# Side-chain changes in a minibinder for Cmr5

A tyrosine on one of the target's helices was the landmark of this site, with valines, a second tyrosine and several charged side chains around it. The target was Cmr5, a protein of type III-B CRISPR systems, here from Cyanobacteriota.

Target sequence: MAWESYKLDQEAHDLVVKYRDKKDALNQAYKMRVAVAYGLERFWGEQFRLVKDRDKADYWRDTWKALVKIMANAGVKIPNDNVSSDDTAAIKIMANKLWEFPVEQRKVAIAVLTQLCDSMVWWTQRYKPTKNNGNNGGEEDE

The starting design was a 71-residue minibinder: NEEERSLRRFLQSFIDEPENMSEEDFQDFIDELYYLINNAPGGVFGGVPAKDFKSYIKRIIKAYKEWIASQ

The two are predicted to dock like this:
Amino acid sequence: MAWESYKLDQEAHDLVVKYRDKKDALNQAYKMRVAVAYGLERFWGEQFRLVKDRDKADYWRDTWKALVKIMANAGVKIPNDNVSSDDTAAIKIMANKLWEFPVEQRKVAIAVLTQLCDSMVWWTQRYKPTKNNGNNGGEEDE
Amino acid sequence: NEEERSLRRFLQSFIDEPENMSEEDFQDFIDELYYLINNAPGGVFGGVPAKDFKSYIKRIIKAYKEWIASQ
Repeated sequence: MAWESYKLDQEAHDLVVKYRDKKDALNQAYKMRVAVAYGLERFWGEQFRLVKDRDKADYWRDTWKALVKIMANAGVKIPNDNVSSDDTAAIKIMANKLWEFPVEQRKVAIAVLTQLCDSMVWWTQRYKPTKNNGNNGGEEDE
Repeated sequence: NEEERSLRRFLQSFIDEPENMSEEDFQDFIDELYYLINNAPGGVFGGVPAKDFKSYIKRIIKAYKEWIASQ
């Protein structure tokens, strides 16, 4: 693997910062982390399920673009056709490209996407009010 | 399976430390979790039945409601 972990963390941080002020966008990182379990084609496609909420859709699309960029630095070209949300045929073509993506490179891409999303979750939690050990803010159980 | 363990730890964190979300945002998050579980390819995540993750969702809801009531 040719990418560096601090570059991945920087990409994750930039994504979280970009979207931290968007209404309801912060919990998308949590959803992305769960969605990795479905694979690349479902992750890429989620932006189109969210078309009515452009900030959320853009967050998923930008996260995909970050994956493409990280993988390109490792010499792996992830499909990223420019697809309009109302172009069902183009969406199907892109999904098929992702389904047919070579198995070994797919395993690497999934691992990278998982790491990216884990980092995004970490940064998202860092930018929320402190809840460490449940005691910041003055309440204490005994 | 490391992916399965990581997902369990992630979901467990919402039980241990409920997120400061509005009820609307929280319901949207829960709805998405049920959608992801119900539409898991082949009904599994990393070789584990997706239905096993539903208990986490119920526990997340319980923890959130208790947290809200204590505010």

All structures and outcomes described here were predicted by a model, and none was measured in an experiment.

At the start, F10 in the binder's first helix lay against target Y30, R33, V34 and V121. Binder F14 and F29 also met Y30, while L36 and F45 reached the region around target Y38. Each candidate was made from the working design, the best so far, and compared with it. Changes always refer to binder residues.

1. L36A raised predicted affinity sharply. In the second helix, leucine had rested against target V34 and Y38, with a backbone hydrogen bond to Y38. Alanine only grazed them, but the binder shifted and its S13 gained a hydrogen bond to target Q125. The smaller side chain may have let the rest of the interface settle better. This candidate became the working design.

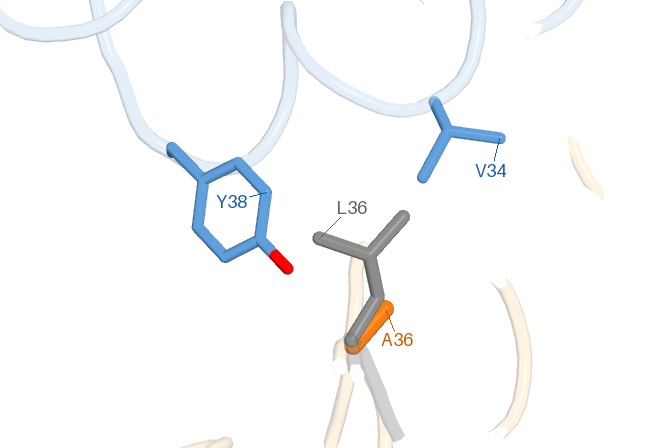
L36A beside target V34 and Y38, with the old binder laid onto the new pose, the old side chain gray, the new one orange and target residues blue. Here and below, any dashes link polar atoms that lie close in one sampled model; a bond that most other predictions lack is treated as absent in the text.

2. With F14H, predicted affinity fell steeply. Phenylalanine in the first helix had leaned on target Y30, whereas the histidine variant could not be placed on the target with confidence. A smaller, more polar ring was probably a poor substitute for that hydrophobic surface.

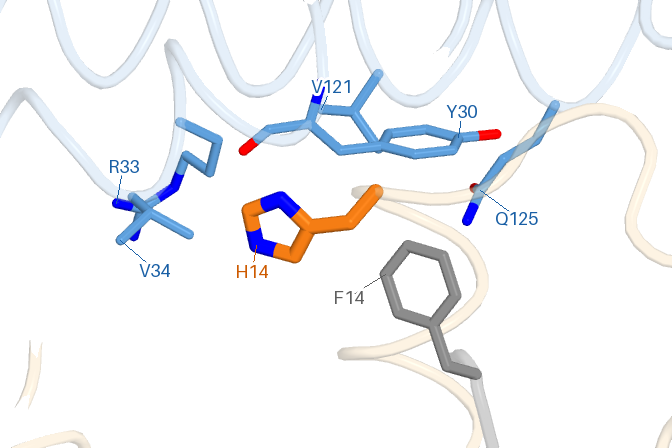
F14H laid onto the earlier pose, near target Y30, R33 and Q125.

3. N20Q+E23Q lowered predicted affinity. Loop residue N20 had hydrogen-bonded to the backbone of target P129 and T130. The longer glutamine instead bonded to target Y30 and Q125 and lay against K128, while binder E19 lost its bond to Y30. Position 23, in the second helix, made no lasting contact either way. The rearranged loop contacts were a plausible cause, though neither change was tested alone.

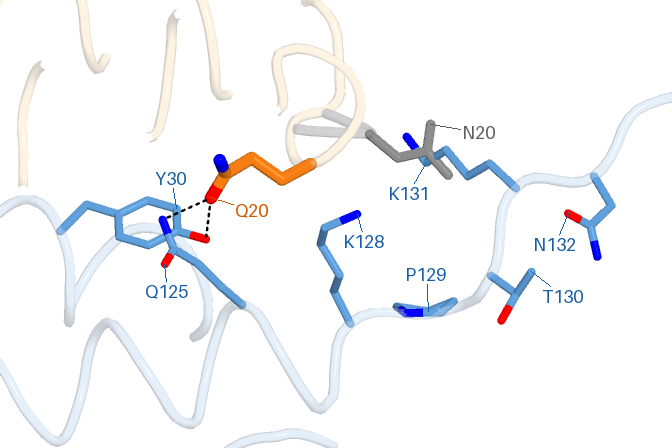
N20Q with target Y30, Q125, K128, P129 and T130.

4. Predicted affinity fell with F10L+N20E. Leucine kept contact with target Y30 and R33 but lost V34 and V121, and E20 traded the old loop bonds for a backbone hydrogen bond with target N27. The binder shifted, gaining a salt bridge from its D25 to target K56 while its F45 left target V34 and Y38. The lost hydrophobic contact may have outweighed the polar gains.

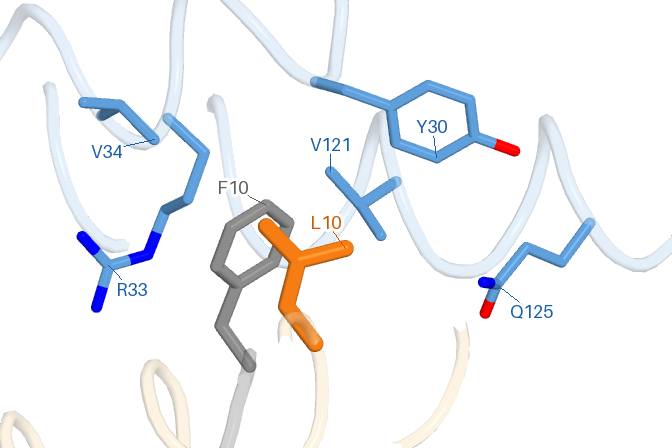
F10L among target Y30, R33, V34 and V121.

5. E19P+E23K brought a fall in predicted affinity. Proline in the loop still touched target Y30 but could not make glutamate's hydrogen bond, and binder S13 lost its bond to target Q125. Position 23 again found no steady partner. The lost bonds, a stiffer loop or the charge reversal could each have contributed.

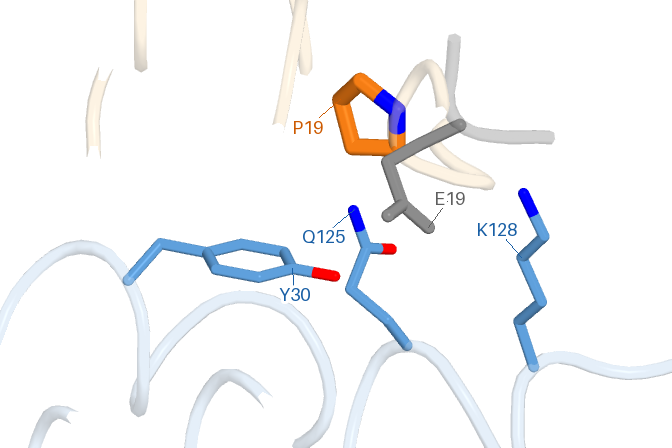
E19P near target Y30, Q125 and K128.

6. After L33I, predicted affinity dropped sharply. Both side chains only brushed target V34, so the direct contact explained little. The pose moved, and binder E19 and M21 lost contacts with target Y30 as binder N20 gained others. Isoleucine branches close to the backbone and may have disturbed how the second helix sat within the binder.

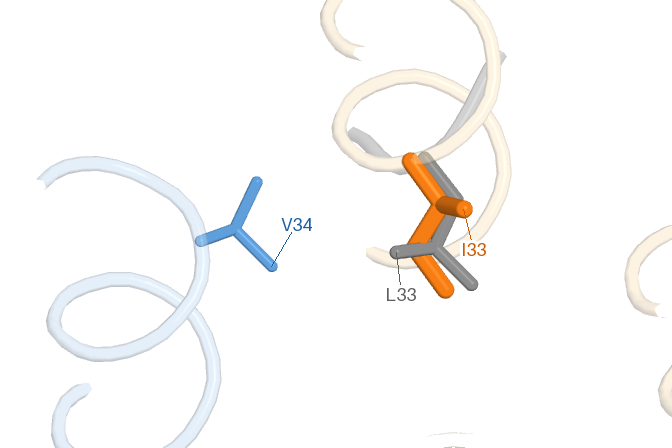
L33I next to target V34.

7. For F14I+F45Y, predicted affinity fell. Isoleucine still met target Y30. Tyrosine at loop position 45 kept phenylalanine's contacts with target V34, A37 and Y38 and added a hydrogen bond to the V34 backbone. These contacts did not explain the decline. Losing the ring at 14 or partly burying a hydroxyl at 45 might have carried a cost.

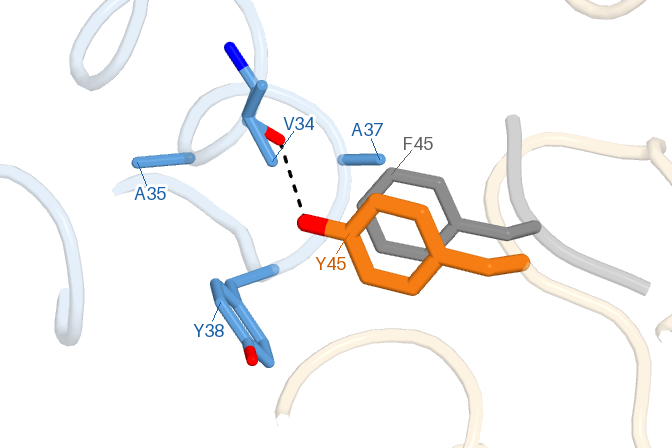
F45Y against target V34, A37 and Y38.

8. L7M left predicted affinity essentially unchanged. Leucine and methionine at this first-helix position both skimmed target R33, so exchanging one nonpolar side chain for another apparently mattered little. The working design kept leucine.

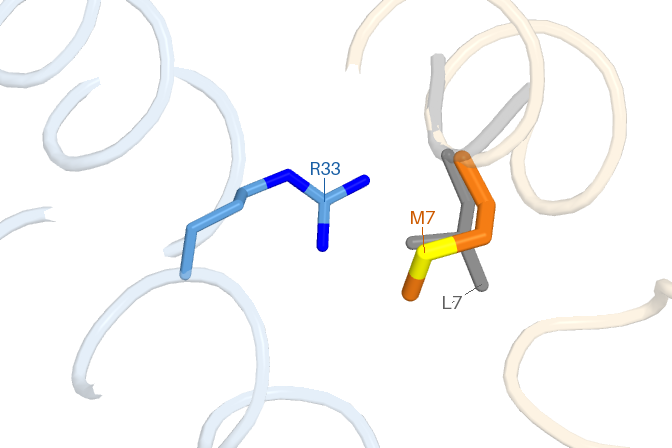
L7M beside target R33.

9. A36W sent predicted affinity far lower. Where alanine had hardly reached the target, tryptophan pressed against its V34, A35 and Y38 and restored the backbone bond to Y38. Binder E32 gained a salt bridge to target R49 but also approached the negatively charged target E46. Both leucine and tryptophan made more contact than alanine and fared much worse, suggesting that bulk here hindered the overall fit.

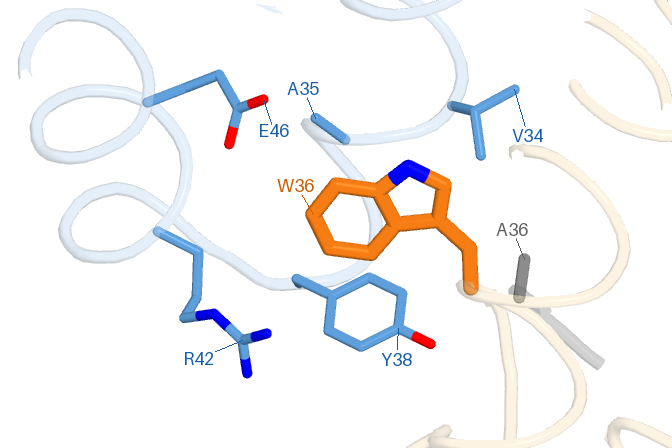
A36W with target V34, A35, Y38 and E46.

10. Predicted affinity fell a long way with F14T. Threonine still touched target Y30, but the binder shifted, its E19 lost the bond to Y30, and its F45 came away from target V34 and Y38. Together with the histidine and isoleucine candidates, this pointed to a preference for a large nonpolar ring at position 14.

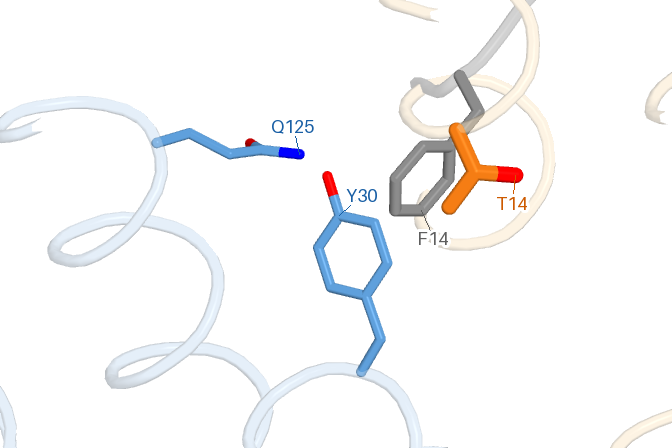
F14T near target Y30 and Q125.

11. L7R produced a large fall in predicted affinity. Leucine had only grazed target R33. Arginine hydrogen-bonded to that residue's backbone but also brought two positive charges together, and the pose shifted. Since methionine had been tolerated, charge was a likelier problem than the loss of leucine.

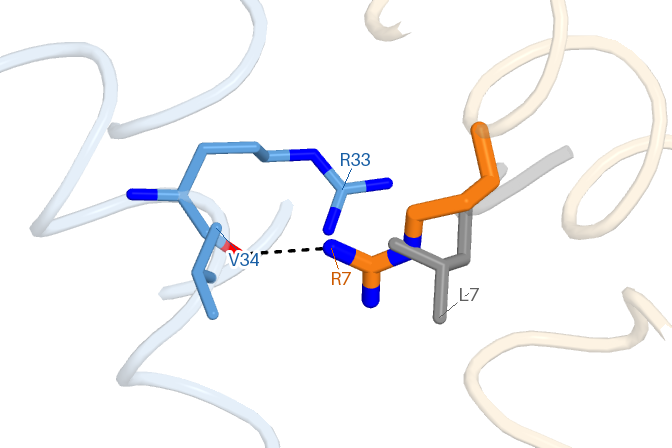
L7R beside target R33 and V34.

12. With F10I+F45L, predicted affinity plunged. Isoleucine retained contact with target Y30, R33, V34 and V121, but L45 kept only target A37, losing V34 and Y38, and the binder adopted a different pose. The two rings may have helped set its orientation, although their separate roles could not be resolved.

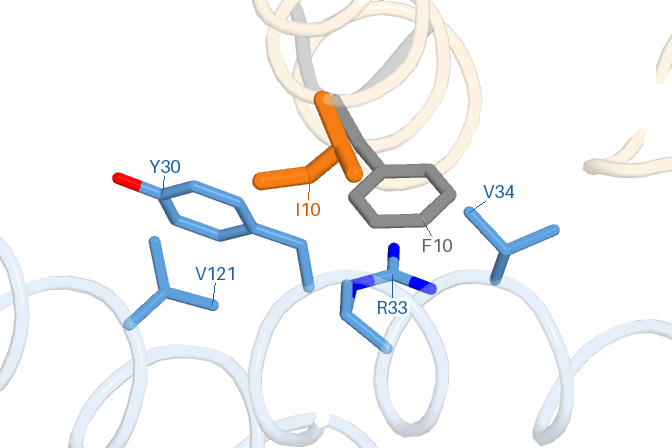
F10I among target Y30, R33, V34 and V121, with the old binder laid onto the new pose.

13. S22T+G46V lowered predicted affinity greatly. Both changes lay in loops. Threonine brushed target K128 where serine had made no steady contact, and valine, like glycine, scarcely reached target A37. The pose shifted, and binder F10 and F45 both lost target V34. Branched side chains may have altered loop shapes that the smaller residues allowed.

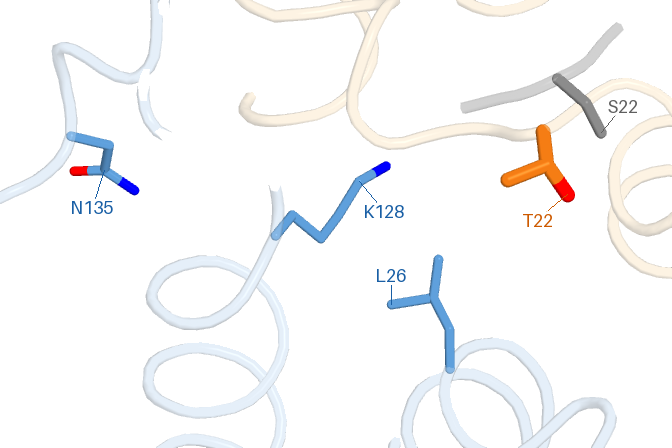
S22T with target L26, K128 and N135.

14. F10D made predicted affinity fall steeply. Phenylalanine had spanned target Y30, R33, V34 and V121, and with aspartate no reliable pose emerged. Despite the nearby arginine, a short, charged side chain probably could not cover this largely hydrophobic patch or repay the cost of shedding water.

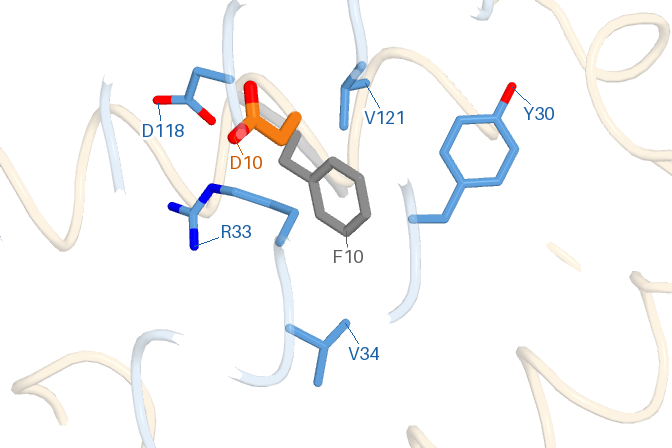
F10D laid onto the earlier pose, among target Y30, R33, V34, D118 and V121.

15. Predicted affinity dropped heavily with S22N. Unlike serine, asparagine lightly touched target K128 and P129. The binder moved, losing the hydrogen bonds from its S13 to target Q125 and from its E19 to target Y30. Serine may therefore have mattered for the shape of the loop, even without a partner on the target.

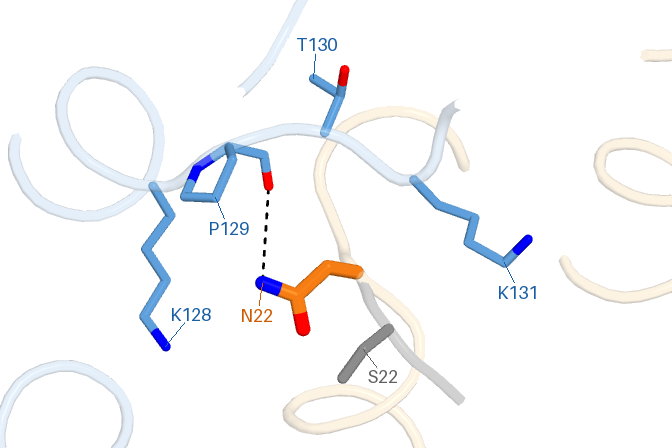
S22N near target K128 and P129, with the old binder laid onto the new pose.

16. With E3W+D25S, predicted affinity rose. In the first helix, E3 had only skimmed target R33, whereas tryptophan lay against target A111 and T114. In the second, serine replaced aspartate's like-charge encounter with target D24 by a hydrogen bond and kept contact with target N27. Binder N20 gained contacts with target Y30 and Q125, though binder E19 and M21 lost contacts with Y30 and binder D28 approached target D24. Added nonpolar contact, relief of repulsion at position 25, or both could account for the gain. Both changes were kept.

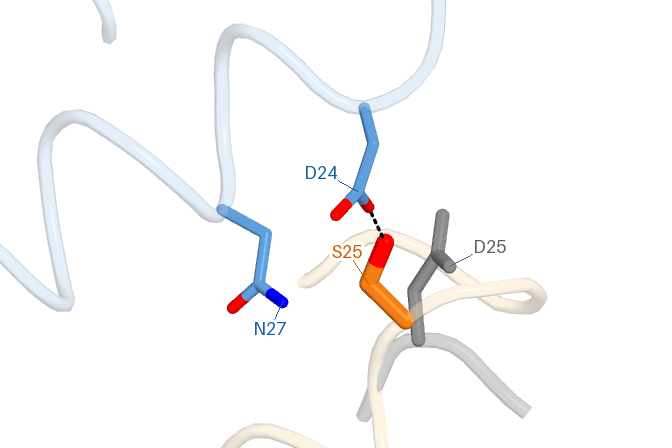
D25S beside target D24 and N27.

The best design carried E3W+D25S+L36A, with a confidently modelled interface and predicted affinity far above that of the start.

Final sequence: NEWERSLRRFLQSFIDEPENMSEESFQDFIDELYYAINNAPGGVFGGVPAKDFKSYIKRIIKAYKEWIASQ

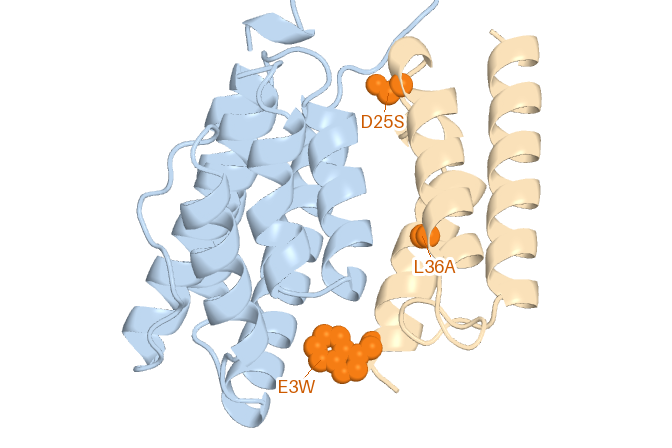
The final complex, with the target pale blue, the binder pale orange and the side chains changed by E3W+D25S+L36A as orange spheres.

The predictions favored an aromatic core on the binder: F10 across target Y30, R33, V34 and V121, F14 against target Y30, and F45 over target V34, A37 and Y38. The evidence was firmest for F10 and F14, since F45 was only changed in pairs. Binder F29 also met Y30 but was never varied. Beside this core, the predictions favored a small alanine at 36, leucine at 33, serine at 22 and an uncharged, nonpolar side chain at 7.

At the rim, they favored tryptophan at 3 together with serine at 25. Polar contacts completed the modelled interface, linking binder S6 to target R33 and D118, binder S13 to target Q125, and binder D28 to target N27 and K31. The predictions went against polar replacements for F10 or F14, bulk at 36, and positive charge at 7 beside target R33. An added contact or hydrogen bond did not by itself mean higher predicted affinity, so each change was best judged by how the whole binder sat on the target.